How does a binder grip a surface where charged and polar side chains, which need hydrogen-bond partners once they leave water, sit among greasy ones? That is the problem posed by this largely helical site on a bacterial DUF2493 domain-containing protein. Nothing here comes from a binding experiment; every structure and outcome is computed.

Target sequence: MRTIVAGSRTINDPEIISEAIRQSGFQITELVSGGARGVDRLGEAWARRNGVPIRVFRADWKRYGRGAGVLRNTQMAEYADALVAVWDGESRGTLDMIQKARKLGLKVFVFRVEGEL

Starting nanobody: EVQLVESGGGVVQPGGSLRLSCAASGFTLSRYPMAWYRQAAGIERELIASIYAKGTTFYVDSVKGRFTISRDNSENTMYLQMNSLRAEDTGLYYCARFDLITLSKDYWGQGTLVTVSS

Modelled complex:
């Protein structure tokens, strides 16, 4: 499955991303990333270590302003088959990604973490 | 060869309705994000609505609640249902295909004219 790995920008532990992917049980054929810090970048690093192709959708804040993140999440949900979300319960960007993926019928696995680490 | 052909434009009174069609050939319409654009005289084309391959829709605020974008995959055709039309809706309406990854608009139709006048 083409799989989005998305989550909170404050998470820096690569073992959390590895564990979330393992618990999902998803067979990832392409890692889909939003290119942000935290979970997005750790997901990209996981894909490189595991020889999985990476597709990056970056938000263009200069061109699209405040809507750039929502547009990027729309692109990813329209592109992918699944989502692994690593979420602190508070990130609004991560909530938006989860809601879009569920609405479009993607397979969704949410790995909750305690607030800031 | 990719082609987009708009139809359904015409003259209508304020408060009236029109249904525009965008017939696609040379590709499967439902596999690509598609959009409607409007061009009033002396103004650049503006996005008014879009529909993505999995069904995500977008509308600009000025048409929200009045216009509905849809498609019929068996006819390879996209539609724009325009209700409660206003004079400011007058213009040339284009359909376009865009790329999901780059957002580039790579094909356009010829346009169909909508005139809203009393």

Numbering runs sequentially along each chain and follows no antibody scheme. Each mutant is compared with the parent, the best design up to that point.

Q: After Tyr52Asp, does the nanobody bind the target more or less avidly?

A: Far less avidly, the prediction says. In the binder's CDR2, Tyr52 rests against target Thr74 and Glu78, whereas the mutant has no reliable placement. Aspartate removes the ring and brings a negative charge near Glu78, and either could explain the loss.

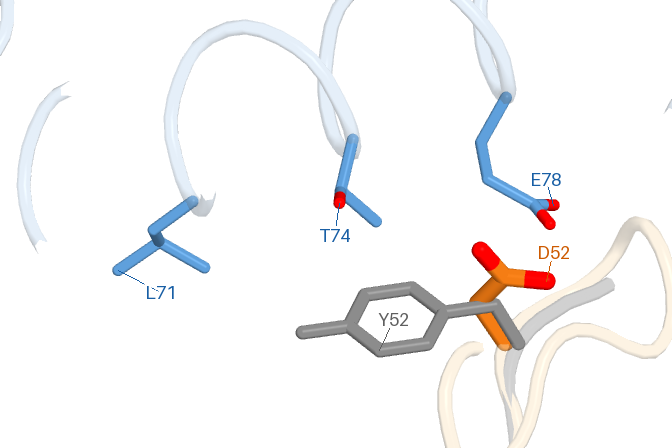
Tyr52Asp laid onto the parent's pose, with the old side chain gray, the new one orange, and target Leu71, Thr74 and Glu78 blue. Throughout, dashed lines are the polar contacts of just the one model drawn; only those that persist from model to model count as bonds in the text.

Q: Does the Tyr52Ser/Lys54Met/Leu100His/Ile101Asn mutant retain less affinity than the parent?

A: Yes, it is predicted to retain far less. In the parent, CDR2's Lys54 hydrogen-bonds to the backbone of target Ala77, Glu78 and Ala80. In CDR3, Leu100 lies against target Gln75, Glu78 and Tyr79, and Ile101 against target Phe57. Methionine lacks lysine's amino group, and the other changes give up nonpolar surface, but no dependable structure emerges and the blame cannot be divided.

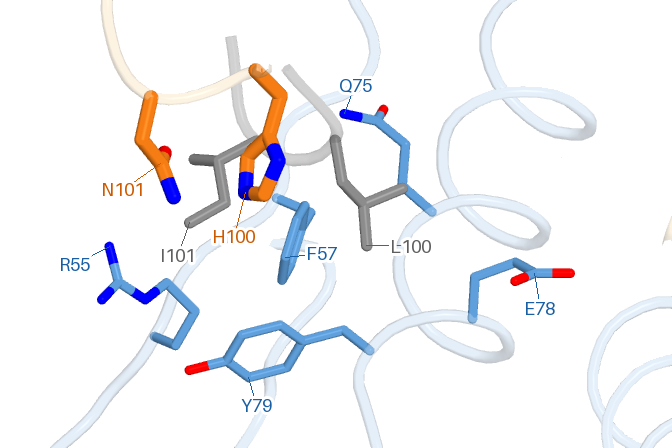
Leu100His and Ile101Asn laid onto the parent's pose, beside target Arg55, Phe57, Gln75, Glu78 and Tyr79.

Q: Say the binder carries Thr56Ser. Gain, loss, or no real change in binding?

A: A predicted gain, and this mutant becomes the parent. Serine keeps this CDR2 position's backbone and side-chain hydrogen bonds to target Glu78 but no longer touches target Thr74. Binder Gly55 gains a backbone hydrogen bond to Glu78, and binder Phe58 replaces Leu103 against target Leu71. Shedding the methyl group may let the loop settle more comfortably.

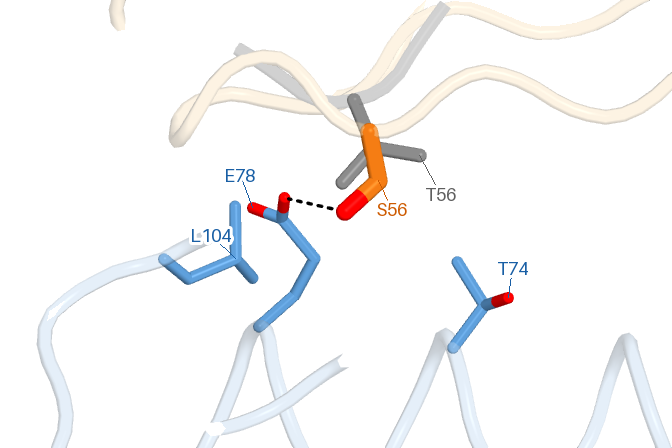
Thr56Ser with target Thr74, Glu78 and Leu104.

Q: After Tyr52Leu/Ala53Gly/Ser56Gly/Ile101Met, is binding more or less avid?

A: Much less avid, as modelled, and the binding geometry is uncertain. The parent's Ala53 and Ser56 hydrogen-bond to target Glu78, and its Ile101 fits against target Arg55, Phe57 and Tyr79. The glycines may loosen CDR2, which also loses a ring and the serine hydroxyl, though no change is tested alone.

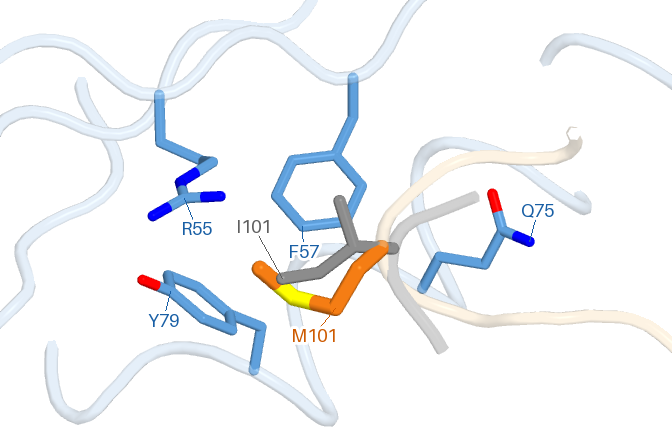
Ile101Met with target Arg55, Phe57, Gln75 and Tyr79.

Q: Does the Leu100Val mutant retain less affinity than the parent?

A: Yes, its computed affinity is far lower. Binder Leu100 touches target Gln75, Glu78 and Tyr79 and bonds to Gln75 through its backbone, while valine keeps no lasting contact. The pose shifts, and despite new contacts elsewhere, binder Ile101 loses its packing against target Arg55, Phe57 and Tyr79. Valine is probably too short to seat the loop.

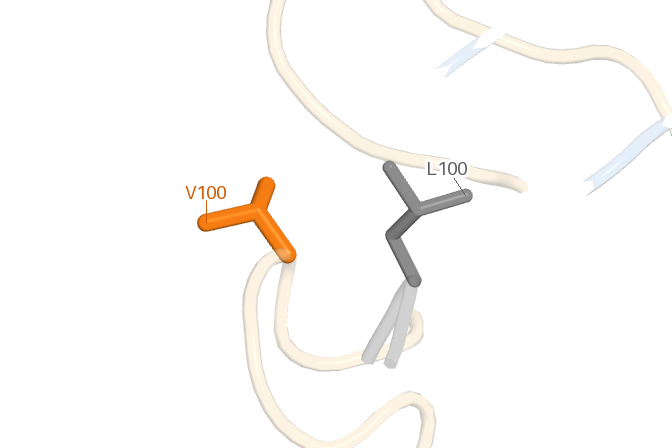
Leu100Val, with the parent laid onto the mutant's pose.

Q: Suppose the changes are Ala53Arg/Lys54His/Ser56Lys/Leu100Phe. Gain, loss, or no real change?

A: A large predicted loss, with no credible docking. All four parent residues contact target Glu78. Adding positive charge near a glutamate might seem attractive, but long side chains may crowd the hydrogen bonds already there. The changes at binder positions 54 and 100 could equally be responsible.

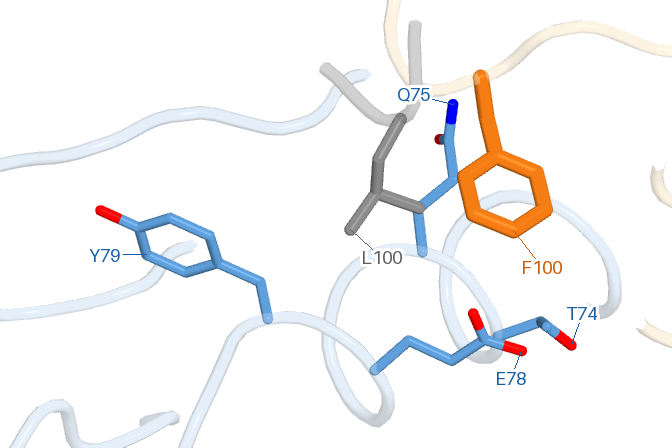
Leu100Phe with target Thr74, Gln75, Glu78 and Tyr79.

Q: After Leu100Gln, does the binder hold the target more or less avidly?

A: Far less avidly, by prediction. Glutamine only grazes target Tyr79, and binder Ile101 again loses its packing. A new salt bridge from binder Glu44 to target Arg63 does not make up the difference. Taken with valine, this suggests that position 100 needs both reach and nonpolar character.

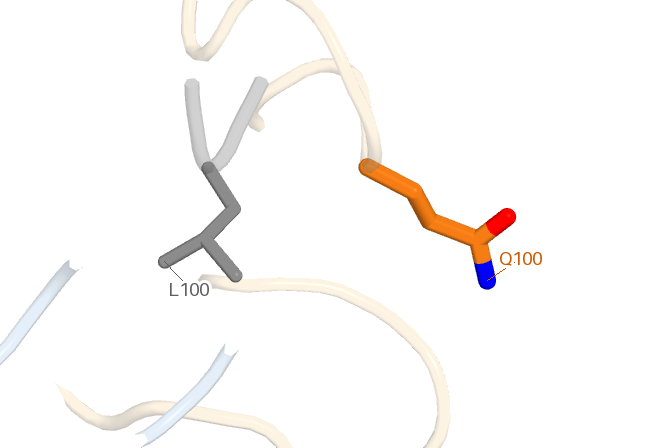
Leu100Gln, with the parent laid onto the mutant's pose.

Q: Does the Ser56Arg mutant keep less affinity than the parent?

A: Yes, it is expected to keep much less, and it cannot be placed with confidence. Binder Ser56 offers target Glu78 a hydroxyl at close range. Arginine has the complementary charge but is probably too bulky to preserve that arrangement.

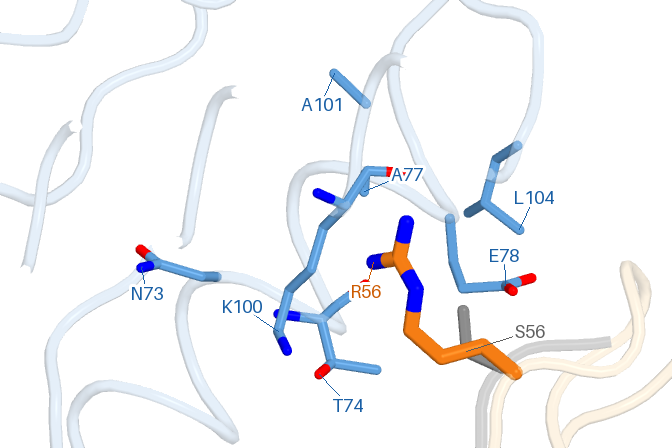
Ser56Arg laid onto the parent's pose, near target Asn73, Thr74, Ala77, Glu78 and Leu104.

Q: Say Tyr52Phe goes into the binder. Gain, loss, or no real change?

A: A computed gain, and Phe52 is carried forward. The ring still lies on target Thr74 and Glu78 and now meets target Leu71 too. The tyrosine hydroxyl appears dispensable, and a plain aromatic ring may better suit the neighboring leucine.

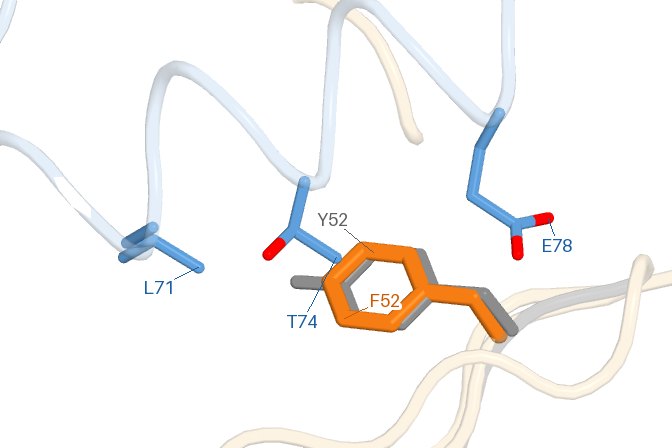
Tyr52Phe with target Leu71, Thr74 and Glu78.

Q: After Gly55Thr/Ser56Asn/Leu100Ile/Ile101Leu, is the target bound more or less avidly?

A: Far less avidly in the model, which yields no trustworthy complex. The parent's Gly55 and Ser56 sit beside target Glu78, where extra bulk may be unwelcome. Swapping the CDR3 isomers preserves greasiness but alters the branching presented to target Tyr79. Either pair, or both, could be at fault.

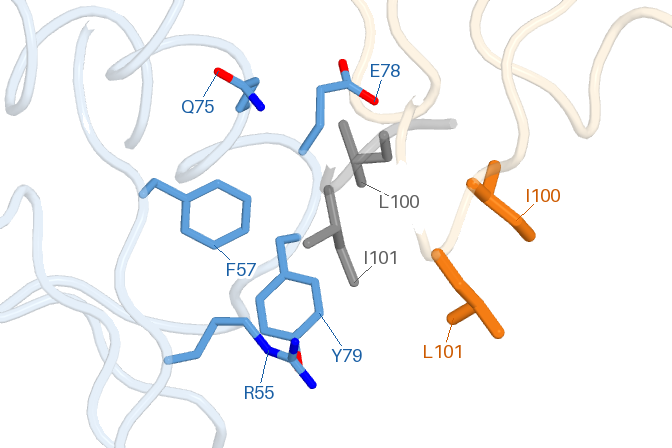
Leu100Ile and Ile101Leu laid onto the parent's pose, beside target Arg55, Phe57, Gln75, Glu78 and Tyr79.

Q: Does the Ser56Gln mutant retain less affinity than the parent?

A: Yes, predicted affinity falls sharply, and no clear binding mode remains. Glutamine can donate hydrogen bonds, as serine does to target Glu78, but from much farther out. With serine ahead of threonine and arginine far behind, small size seems to matter here.

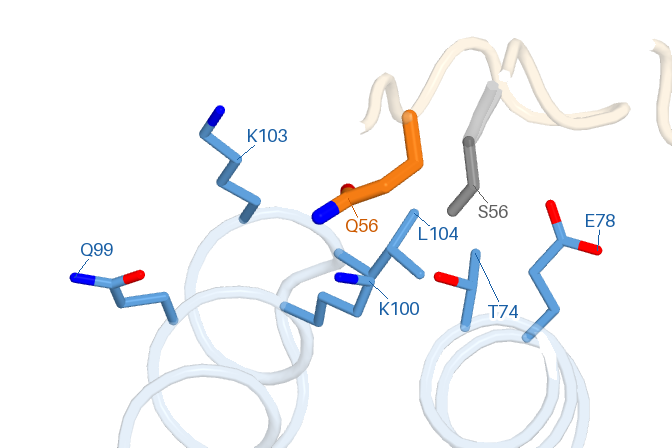
Ser56Gln with target Thr74, Glu78, Gln99, Lys100, Lys103 and Leu104.

Q: Suppose the binder takes Gly55Phe. Gain, loss, or no real change?

A: A large modelled loss. Like glycine, the ring only brushes target Glu78. Meanwhile binder Lys54 loses its hydrogen bond to the backbone of target Ala77, and binder Ile101 leaves target Tyr79. Glycine may permit a CDR2 turn that phenylalanine distorts.

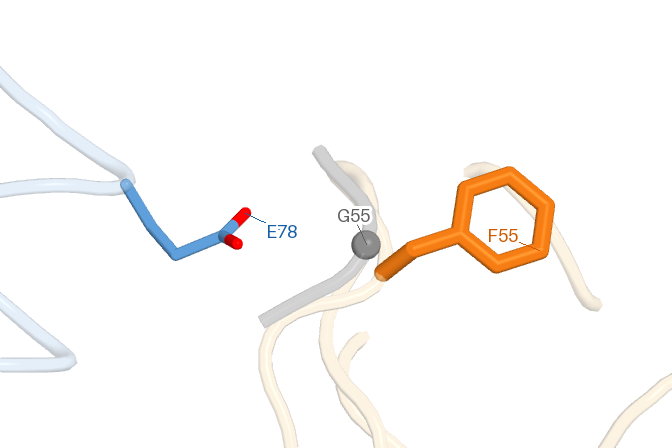
Gly55Phe with target Glu78.

Q: After Arg31Asn/Ala53Thr/Lys54Arg/Lys105Val, does the nanobody bind more or less avidly?

A: More avidly, the prediction says, and all four changes enter the parent. Binder Thr53 adds a side-chain hydrogen bond to target Glu78 while keeping the backbone one. Binder Arg54 still lies against target Glu78 and Leu104, though of lysine's bonds to the target backbone only that to Ala80 survives. In CDR3, Lys105Val removes a positive charge near target Arg63, plausibly easing repulsion, while CDR1 position 31 has no stable contact before or after. No single change can claim the gain.

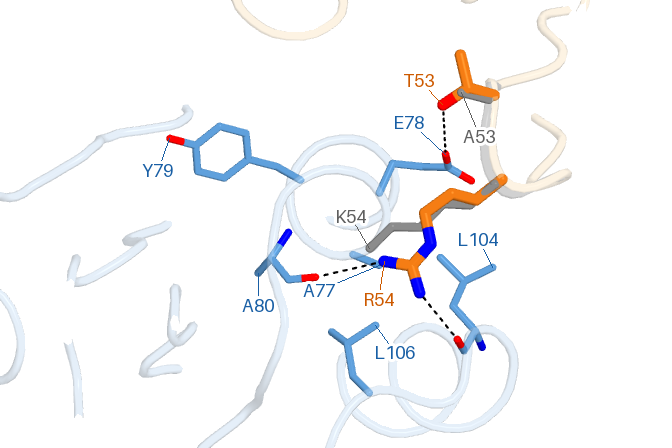
Ala53Thr and Lys54Arg with target Ala77, Glu78, Tyr79, Ala80, Leu104 and Leu106.

Q: Does the Phe52Glu/Arg54Tyr/Ile101Trp/Leu103Ile mutant hold less affinity than the parent?

A: Yes, far less as computed, and its position on the target is unresolved. Glutamate puts an acid where a ring lay against target Glu78, and tryptophan may overfill the space by target Phe57. Binder Arg54's bond to target Ala80 and binder Leu103's fit against target Tyr64, Leu71 and Gln75 are also at risk, so the cause stays open.

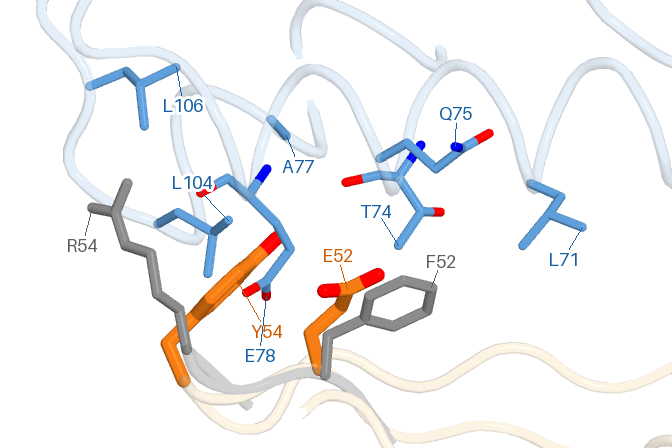
Phe52Glu and Arg54Tyr laid onto the parent's pose, near target Leu71, Thr74, Glu78 and Leu104.

Q: Say the mutant is Phe52Leu/Thr53Val/Gly55Leu/Phe58Met. Gain, loss, or no real change?

A: A heavy predicted loss, without a convincing complex. Valine cannot make Thr53's hydroxyl bond to target Glu78, and the binder's flexible glycine is gone. So are the rings at 52 and 58, the latter of which covers target Gly67, Val70 and Leu71 in the parent. Any of these could contribute.

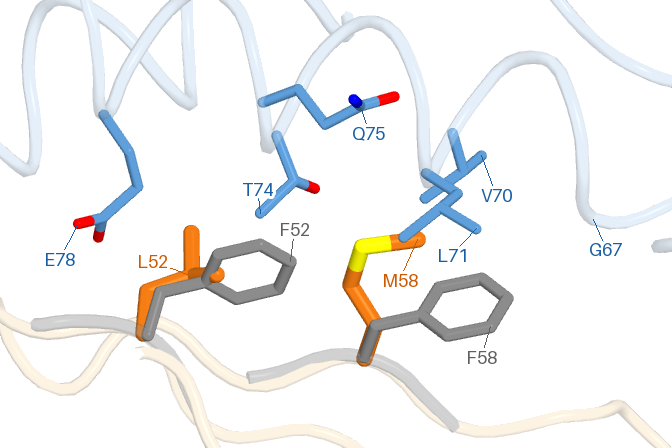
Phe52Leu and Phe58Met laid onto the parent's pose, beside target Gly67, Val70, Leu71, Thr74, Gln75 and Glu78.

Q: After Ser30Arg/Pro33Asn/Val105Pro/Asp106Thr, is binding more or less avid?

A: Apparently neither; predicted binding is about the same, and the parent stays. These CDR1 and CDR3 positions make no persistent contact in either design. Elsewhere, binder Arg54 gains a hydrogen bond to the backbone of target Ala77 while binder Thr53 loses its side-chain bond to target Glu78, perhaps an even trade.

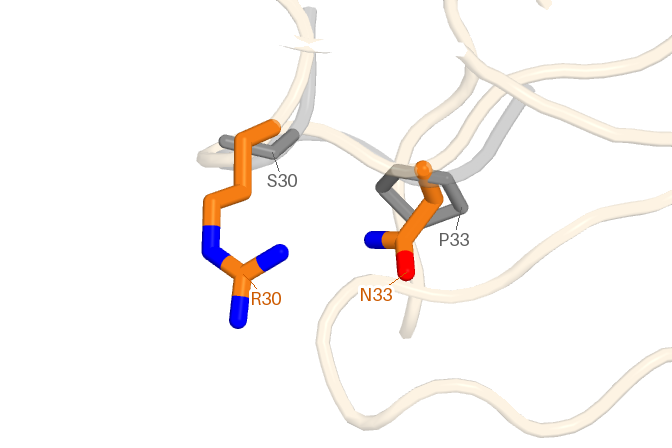
Ser30Arg and Pro33Asn, with no target residue near enough to be drawn.

Q: Does the Phe58Trp mutant retain less affinity than the parent?

A: No, it is predicted to retain about the same, so the parent keeps Phe58. Tryptophan covers the same patch of target Gly67, Val70 and Leu71 and adds a hydrogen bond to the Gly67 backbone. The contacts do not explain why that brings no clear benefit.

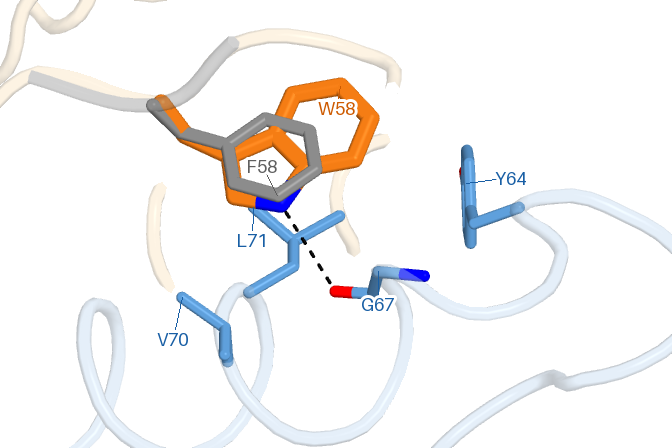
Phe58Trp with target Tyr64, Gly67, Val70 and Leu71.

The best design of the series carries Arg31Asn/Tyr52Phe/Ala53Thr/Lys54Arg/Thr56Ser/Lys105Val. It is predicted to bind far better than the starting nanobody, and its interface is modelled with confidence.

Its sequence: EVQLVESGGGVVQPGGSLRLSCAASGFTLSNYPMAWYRQAAGIERELIASIFTRGSTFYVDSVKGRFTISRDNSENTMYLQMNSLRAEDTGLYYCARFDLITLSVDYWGQGTLVTVSS

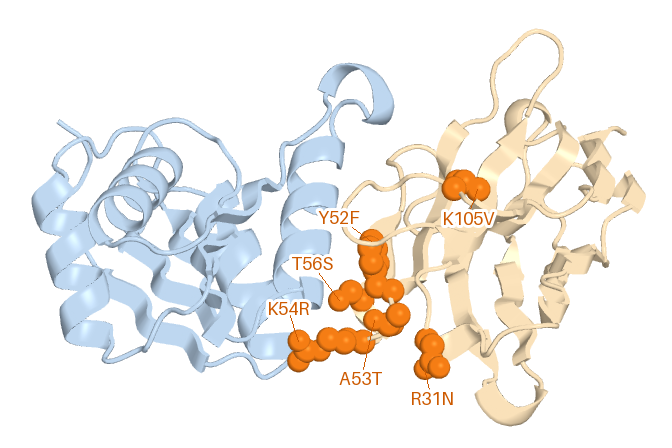
The whole final complex, with the target pale blue, the binder pale orange, and side chains that differ from the start as orange spheres.

The predictions favor a binder whose CDR2 surrounds target Glu78 with backbone groups and small hydroxyls. That means serine at 56 and glycine at 55, with threonine at 53 and arginine at 54 supported only as part of a combined change. The same caveat applies to an uncharged residue at binder position 105, where lysine lies near target Arg63. Aromatic rings cover the helical surface around target Leu71, with phenylalanine preferred at binder position 52 and either phenylalanine or tryptophan serving at 58.

In CDR3, the favored design uses nonpolar Leu100, Ile101 and Leu103 to cover target Gln75, Tyr79, Phe57 and Tyr64, while its backbone hydrogen-bonds to Gln75. Of these binder residues, only Leu100 is tested alone. The predictions argue against an acid at binder position 52, bulk at 55, long side chains at 56 even when their charge looks suitable, and a shorter or polar substitute for leucine at 100.